Interviewer: How does a small helical protein grip a surface that mixes charged side chains, small hydrophobic patches and backbone groups in need of hydrogen bonds? That is the problem at this site on a pyridoxamine 5'-phosphate oxidase-like domain-containing protein from Lentilactobacillus senioris.

The target sequence is: METELMNQALQAADRLALSTSLANLADVKIVNFVWYQDQPGVLYFAAKKNSAAIAVYEQHPDAALVTIPRNEIEHCPSVRSHHVNIEHATQSMLDLLPRYLELIPGYQKIWDASGESLEAFEIKMSSAVVNNDLGNKQTYRF

The starting minibinder, with 65 residues, is: SRRRERFLDRLEEEDPELADVLRRYLDDFPGDDPEDVRAFRRFLYNNFDFDGFASDEELLEFLTA

A model of the two together, with the target as the first chain:
């Protein structure tokens, strides 16, 4: 699977909007995420331990997302998936931390203050649409 | 600051984990970089559902009190 456009869109982003629902109540959160080039279709994010958000993920793990570009580019590349599955990650936040520090400016301060309060989650996309906002659009299946 | 400590004491009654996060952030990171202040306020809202600082400037004032 050729993933160059998707990797470019993911590299341009540092956050995603994660849309969830439970019992006909929708919610959306903006979260930082990390990803690995050798794991296409998989993103990782953190949530506060014992939070209401985790209860939502556990009871209704189907969600949607769109990535948010980090800066002022006139054209805003994005990865959008209408159907993702959220699960507890098999890795700990400590396992993921080096990647967070690599990809997210300023994360060291947040980690030092709050890392013990965070739990790692995995997002598996069934498919994604990548749009570079210049007429280049590609659909991925994982 | 006595006002800051009273705020943290009241917050601890409602959400002791969040109060601990704020206390830890204060210990070693005075938060004078505007981008760090913005990132931290956003993090508090998105991960702890906390919107008690109405602006980045209000959080900065709290951090430097």
């Amino acid at each position: 699977m050729e993933t160059e456009l998707m990797n470019q869109a993911l590299q341009a982003a540092d956050r995603l909007a994660l849309s969830t629902s439970l019992a006909n109540l929708a919610d959306v959160k903006i979260v930082n995420f990390v990803w690995y080039q050798d794991q296409p279709g998989v993103l990782y994010f953190a949530a506060k331990k014992n939070s209401a958000a985790i209860a939502v993920y556990e009871q209704h793990p189907d969600a949607a997302l769109v990535t948010i570009p980090r800066n002022e580019i006139e054209h805003c590349p994005s990865v959008r998936s209408h159907h993702v599955n959220i699960e507890h990650a098999t890795q700990s936040m400590l396992d993921l931390l080096p990647r967070y520090l690599e990809l997210i400016p300023g994360y060291q301060k947040i980690w030092d203050a709050s890392g013990e309060s965070l739990e790692a989650f995995e997002i598996k996309m069934s498919s994604a649409v990548v749009n570079n906002d210049l007429g280049n659009k590609q659909t991925y299946r994982f | 600051s006595r006002r800051r400590e009273r705020f943290l004491d009241r917050l601890e009654e409602e959400d002791p984990e969040l109060a601990d996060v704020l206390r830890r952030y204060l210990d070693d990171f005075p938060g004078d970089d505007p981008e760090d202040v913005r990132a931290f306020r956003r993090f508090l809202y998105n991960n702890f559902d906390f919107d008690g600082f109405a602006s980045d400037e209000e959080l900065l004032e709290f951090l430097t009190a």

Designer: Every structure and outcome here is computed, with nothing measured in a lab. Each variant is compared with the parent, meaning the best design so far.

Interviewer: What does arginine 6 to alanine do?

Designer: Predicted binding is about the same, so the parent stays. Arg6, in the binder's first helix, has no lasting target contact to lose, though the variant's placement is uncertain.

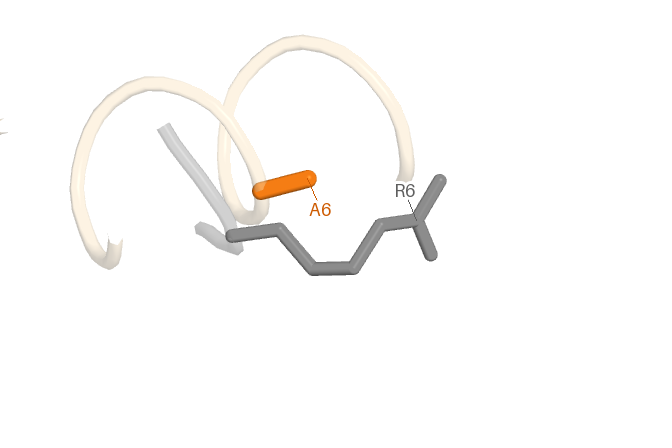
Arginine 6 to alanine, with no target residue near enough to draw, in the close-up colours of gray for old side chains, orange for new and blue for the target. These views use one predicted model apiece and draw its polar contacts as dashes; the discussion ignores those that don't recur across predictions.

Interviewer: And phenylalanine 43 to tyrosine?

Designer: That is expected to reduce affinity. Phe43, in the third helix, rests against the target's Ile110, Ser114 and Leu118. The variant has no reliable placement, but this largely hydrophobic patch may accommodate a hydroxyl poorly.

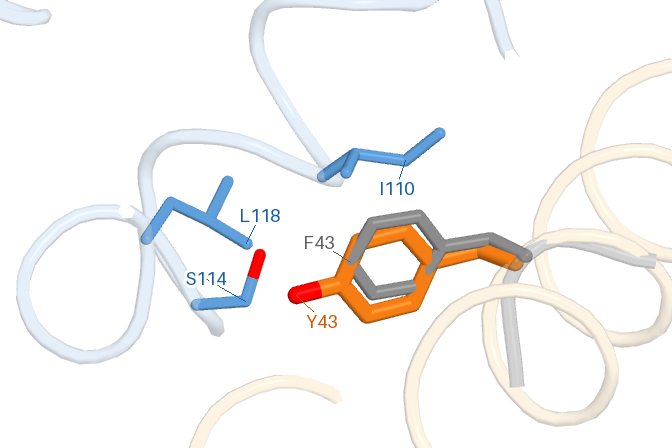
Phenylalanine 43 to tyrosine, overlaid on the parent's pose, with target Ile110, Ser114 and Leu118.

Interviewer: What about valine 21 to tryptophan?

Designer: The modelled interaction gets weaker. Val21, in the second helix, fits against the target's small Ala113 and Ser114. Tryptophan is probably too bulky, although its position is unresolved.

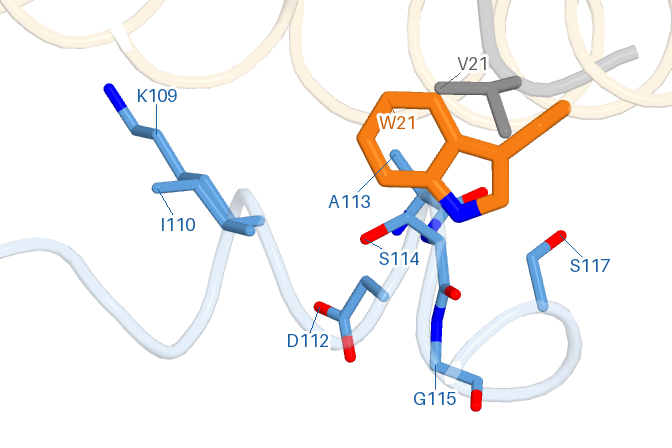
Valine 21 to tryptophan, overlaid on the parent's pose, with target residues including Ala113 and Ser114.

Interviewer: Phenylalanine 48 to leucine?

Designer: It is a poorer predicted binder, with no dependable pose. Phe48, in the third helix, lies against the target's Lys48, and a flat ring may cover that long side chain better than leucine can.

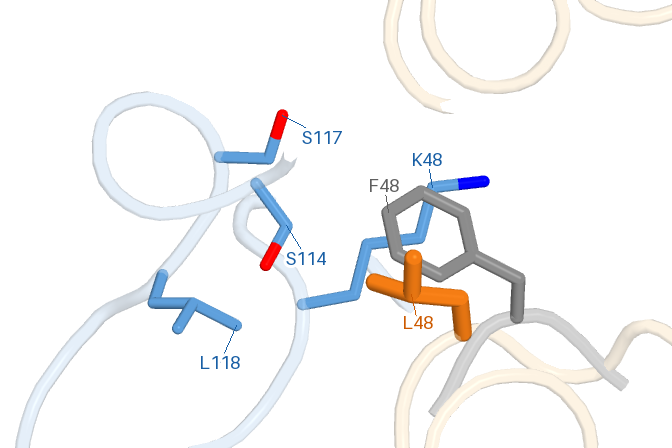
Phenylalanine 48 to leucine, with target Lys48, Ser114, Ser117 and Leu118.

Interviewer: How does glutamate 57 to glutamine fare?

Designer: Expected affinity hardly moves, and the parent is retained. Neither side chain at this fourth-helix position makes steady contact with the target.

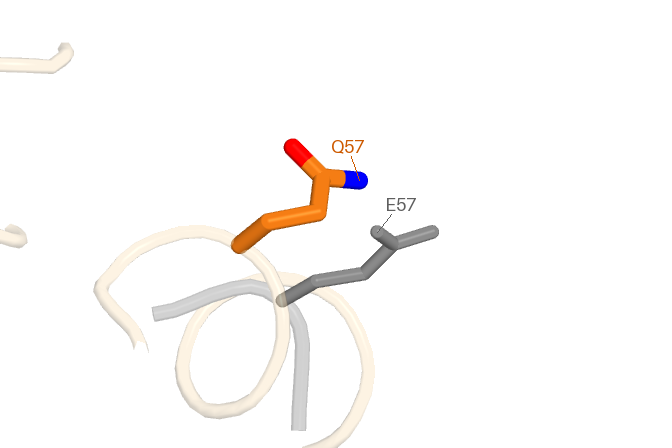
Glutamate 57 to glutamine, with no target residue near enough to draw.

Interviewer: Now arginine 42 to glutamine together with asparagine 47 to glutamine?

Designer: The pair is predicted to strengthen binding and becomes the parent. Both sit in the third helix. Arg42 is near the target's Arg15, a like charge, whereas neutral Gln42 just brushes it. Asn47 only grazes the target strand from Ala46 to Lys48, while the longer Gln47 hydrogen-bonds to the backbone of Ala46 and Lys48. Less repulsion and better reach could both contribute.

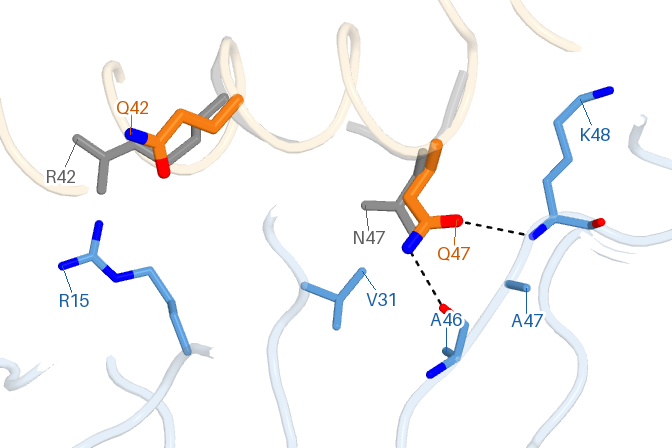
Arginine 42 to glutamine and asparagine 47 to glutamine, with target Arg15, Ala46, Ala47 and Lys48.

Interviewer: Arginine 24 to leucine, with tyrosine 25 to phenylalanine?

Designer: The modelled interaction gets much weaker, and the pose becomes uncertain. In the parent, both second-helix residues touch the target's Ala113, Arg24 forms a salt bridge with Glu116, and Tyr25 leans on Lys109. Leucine cannot make that bridge, but the missing tyrosine hydroxyl might matter too.

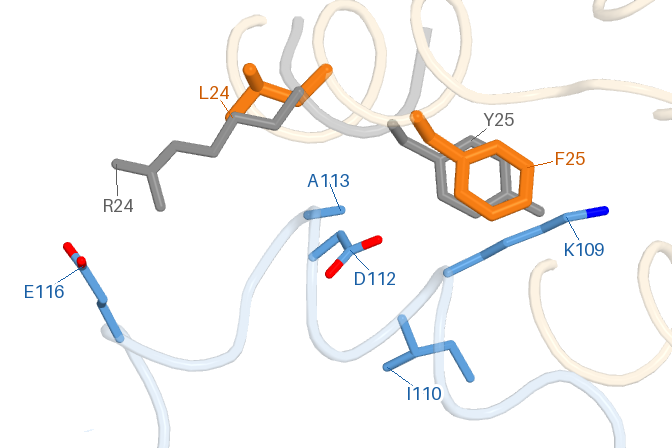
Arginine 24 to leucine and tyrosine 25 to phenylalanine, with target Lys109, Ala113 and Glu116.

Interviewer: What of valine 21 to aspartate plus asparagine 46 to arginine?

Designer: They are expected to reduce affinity sharply, and no trustworthy pose emerges. Aspartate puts a charge where Val21 fits closely. Asn46, in the third helix, hydrogen-bonds with the target's Lys29 and the Ile30 backbone, and arginine would bring positive charge near Lys29 and Arg15. Either could be responsible.

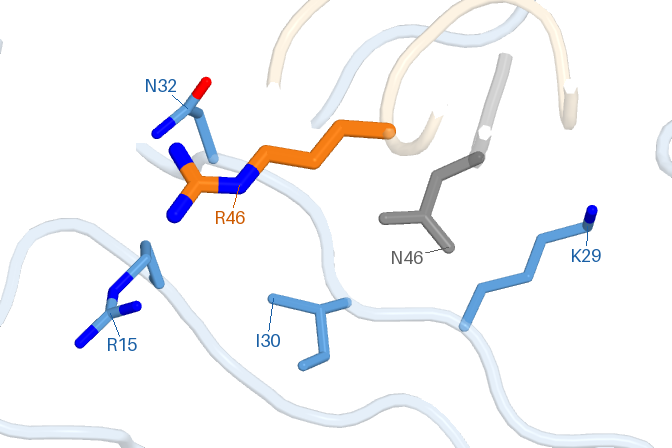
Asparagine 46 to arginine, with target Arg15, Lys29, Ile30 and Asn32.

Interviewer: Aspartate 36 to phenylalanine?

Designer: This is a far poorer predicted binder. Asp36, in the third helix, forms a salt bridge with the target's Lys109. The variant cannot be placed with confidence, but losing that charge pair is a likely cause.

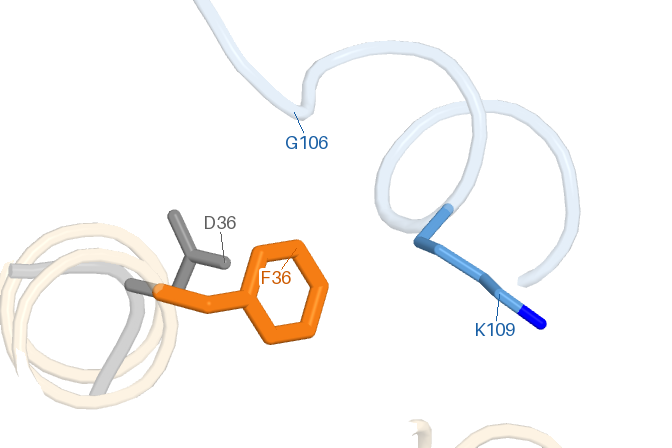
Aspartate 36 to phenylalanine, with target Gly106 and Lys109.

Interviewer: And valine 21 to tyrosine?

Designer: It is predicted to weaken binding greatly. The pose is again unsettled, but as with tryptophan, the space beside the target's Ala113 and Ser114 seems too tight for a ring.

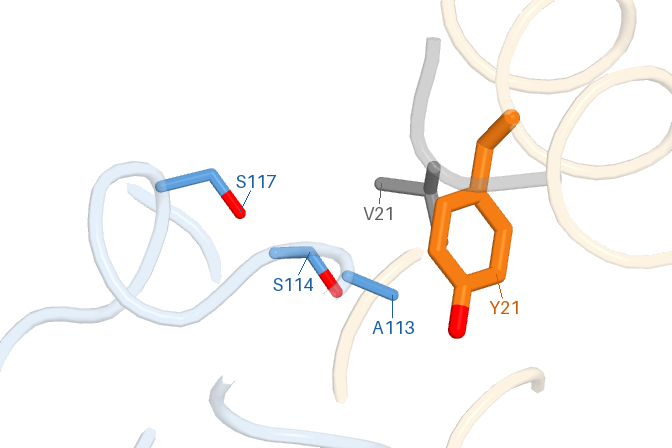
Valine 21 to tyrosine, with target Ala113, Ser114 and Ser117.

Interviewer: Glutamine 42 to asparagine, with phenylalanine 48 to asparagine?

Designer: Expected affinity falls steeply, with no reliable pose. Gln42 has only a light contact with the target's Arg15, while Phe48 covers Lys48. The leucine result makes me suspect the lost ring, though this pair cannot separate the two effects.

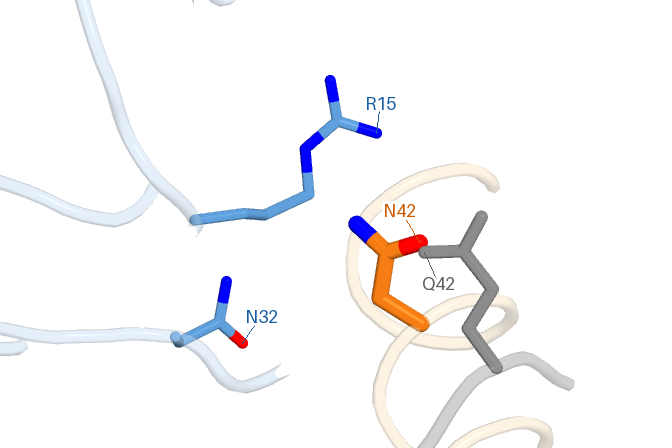
Glutamine 42 to asparagine, with target Arg15 and Asn32.

Interviewer: What happens with valine 21 to methionine and tyrosine 25 to histidine?

Designer: The modelled interaction is far weaker, and its geometry is unclear. Methionine may crowd the target's Ala113 and Ser114, and histidine may cover Lys109 and Ala113 less well than tyrosine.

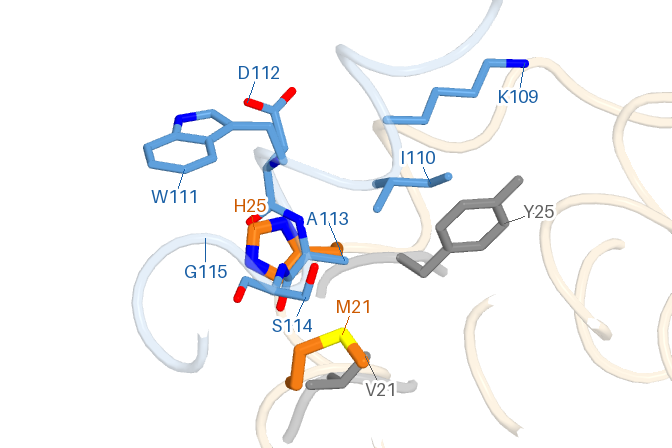
Valine 21 to methionine and tyrosine 25 to histidine, overlaid on the parent's pose, with target Lys109, Ala113 and Ser114.

Interviewer: Asparagine 46 to glutamine?

Designer: This substitution is expected to enhance affinity and is carried forward. Gln46 keeps the backbone hydrogen bond with the target's Lys29 and the contact with Ile30. It gives up the bond to the Ile30 backbone, but reaches Val31 and hydrogen-bonds to Asn32, side chain and backbone. The extra methylene seems to let the amide reach further.

Elsewhere, the binder's Asp36 gains a hydrogen bond to the target's Gly106 backbone and Gln47 meets Leu118. Less favorably, binder Glu17 loses its bond to Ser117, and binder Arg38 approaches Arg15.

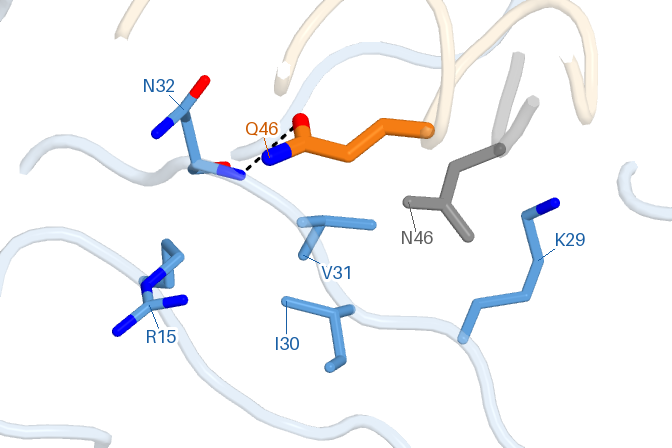
Asparagine 46 to glutamine, with target Lys29, Ile30, Val31 and Asn32.

Interviewer: Phenylalanine 29 to tyrosine?

Designer: It is a better predicted binder and the next parent. In the loop after the second helix, Phe29 only skims the target's Lys109, whereas Tyr29 settles against it. The binder's Asp28 gains a backbone hydrogen bond with Lys109, Phe40 meets Ile110, and Gln42 bonds to the Ile30 backbone. Binder Arg38 moves away from Arg15, while Gln46 loses its hold on Ile30 and the Asn32 backbone. The hydroxyl shows no bond of its own, so the benefit may come from this wider adjustment.

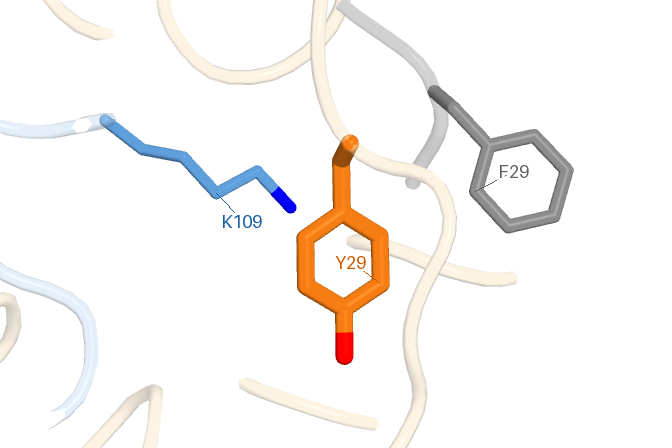
Phenylalanine 29 to tyrosine, with target Lys109.

Interviewer: Proline 34 to leucine, alongside glutamine 46 to methionine?

Designer: Together they are predicted to weaken binding. Position 34, in the third helix, stays clear of the target either way. Met46 keeps the backbone bond with the target's Lys29 and touches Ile30 and Val31, but lacks the hydrogen bond Gln46 now makes to the Ala46 backbone. Binder Gln42 also loses Ile30, and Arg38 nears Arg15 again. The missing amide is a plausible cause, though replacing proline could alter the helix.

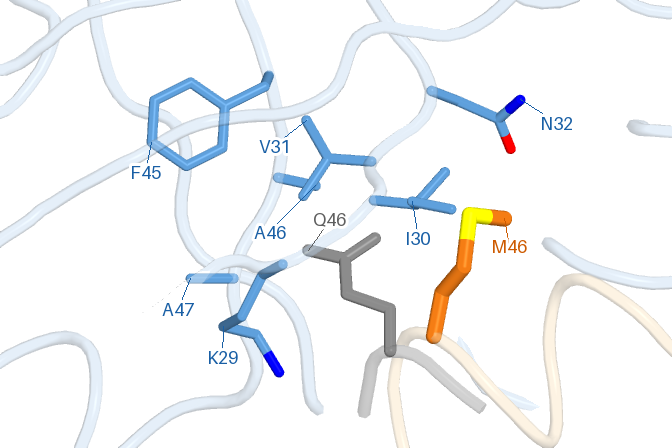
Glutamine 46 to methionine, with target Lys29, Ile30, Val31 and Ala46.

Interviewer: And alanine 39 to proline?

Designer: The modelled interaction gets weaker. Ala39, in the third helix, lightly touches the target's Asn32, Ile104, Pro105 and Ile110. Proline presses more closely on Ile104 and Pro105, but binder Tyr29 loses Lys109 and Arg38 approaches Arg15. Proline may distort the helix enough to outweigh the closer fit.

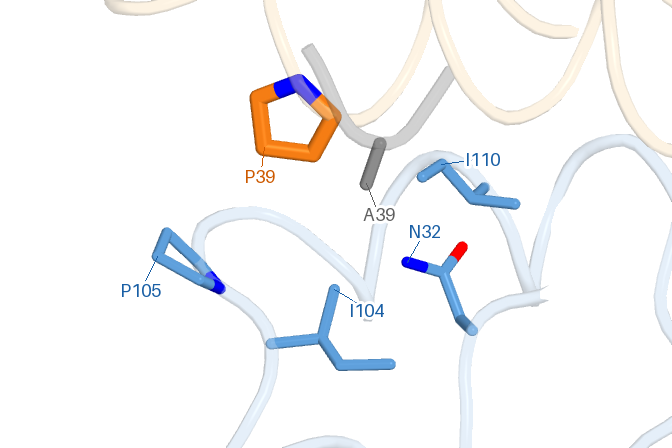
Alanine 39 to proline, with target Asn32, Ile104, Pro105 and Ile110.

Interviewer: What about aspartate 28 to lysine with glutamate 61 to aspartate?

Designer: These are expected to enhance affinity, and both are kept. Asp28, in the second helix, sits near the target's Asp112, a like charge. Lys28 gives up the backbone bond with Lys109 but lies against Asp112 and forms a salt bridge with it. Binder Tyr29 now touches and hydrogen-bonds to Asp112, and Asp36 regains its bridge with Lys109. Position 61, in the fourth helix, has no steady contact, so charge reversal is the likelier explanation, although it is not tested alone.

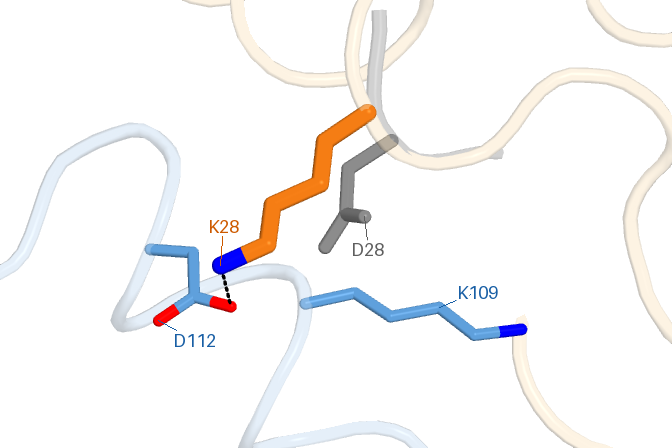
Aspartate 28 to lysine, with target Lys109 and Asp112.

Interviewer: Lysine 28 to alanine, plus alanine 39 to isoleucine?

Designer: That gives a much poorer predicted binder. Ala28 just brushes the target's Lys109, and both it and Tyr29 lose contact with Asp112. Ile39 meets the target's Ile104, but binder Asp36 loses its bond to Gly106 and Glu35 comes near the like-charged Asp14. The lost bridge and the added bulk may each play a part.

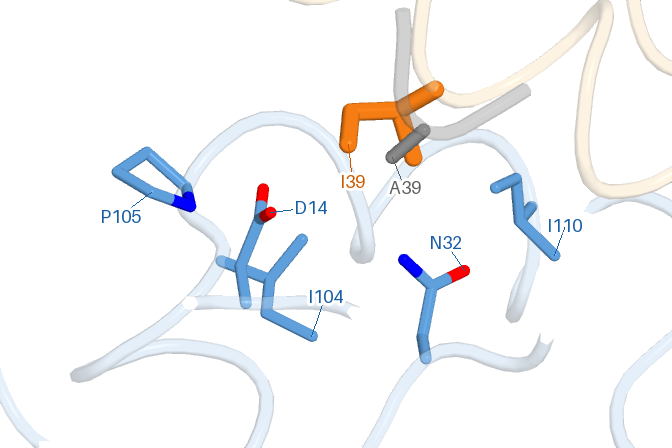
Alanine 39 to isoleucine, with target Asp14, Ile104, Pro105 and Ile110.

Interviewer: Alanine 39 to aspartate, with glutamate 57 to glutamine?

Designer: The pair is expected to reduce affinity. Asp39 only grazes the target's Pro105, and position 57 still has no steady contact. Binder Asp36 loses Gly106 and Arg38 loses a salt bridge with Asp14, although Glu17 and Val21 regain Ser117 and Ala113. Since glutamine 57 made little difference earlier, aspartate is the likelier cause. Like proline and isoleucine, it may fit poorly in a space suited to alanine.

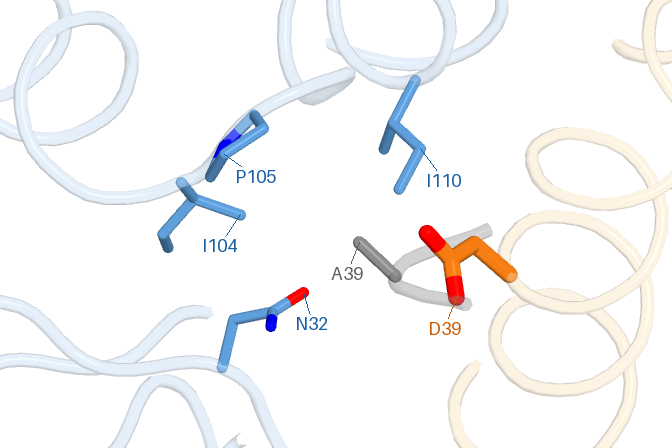
Alanine 39 to aspartate, with target Asn32, Ile104, Pro105 and Ile110.

Interviewer: Which design is best overall?

Designer: The one combining Lys28, Tyr29, Gln42, Gln46, Gln47 and Asp61. It is a far better predicted binder than the start, with a confidently modelled interface.

Its sequence is: SRRRERFLDRLEEEDPELADVLRRYLDKYPGDDPEDVRAFRQFLYQQFDFDGFASDEELLDFLTA

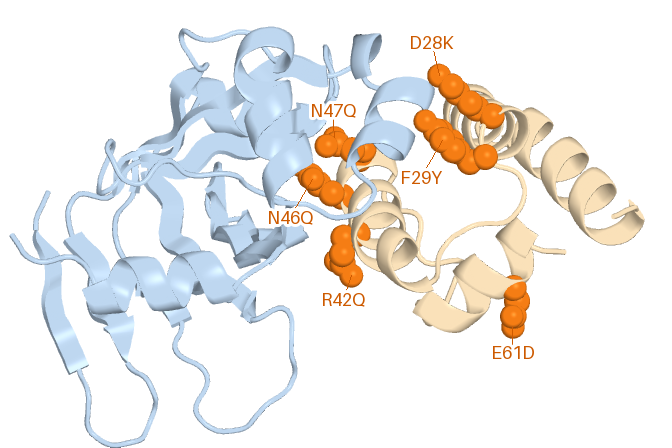
The final complex, with the target pale blue, the binder pale orange and the side chains that differ from the start as orange spheres.

Interviewer: So what does this target want from a binder?

Designer: Along the target's helix, the predictions favor complementary charges: binder Arg24 for Glu116, Lys28 for Asp112, and Asp36, joined by Asp32, for Lys109. They favor rings as well, with Tyr25 and Tyr29 against Lys109, and Phe40 and Phe43 against Ile110.

Along the target's strands, they favor neutral glutamines, with binder Gln42 beside Arg15 and Gln46 and Gln47 reaching the backbone around Ala46 to Lys48. Binder Phe48 covers Lys48, while Glu17 and Asp49 pair with Lys48 and Lys29 respectively.

They favor keeping the binder's Val21 and Ala39 small and nonpolar. The things to avoid appear to be bulk or charge at those spots, proline at 39, a hydroxyl at 43, loss of the ring at 48, and like charges facing each other at 28 and 42.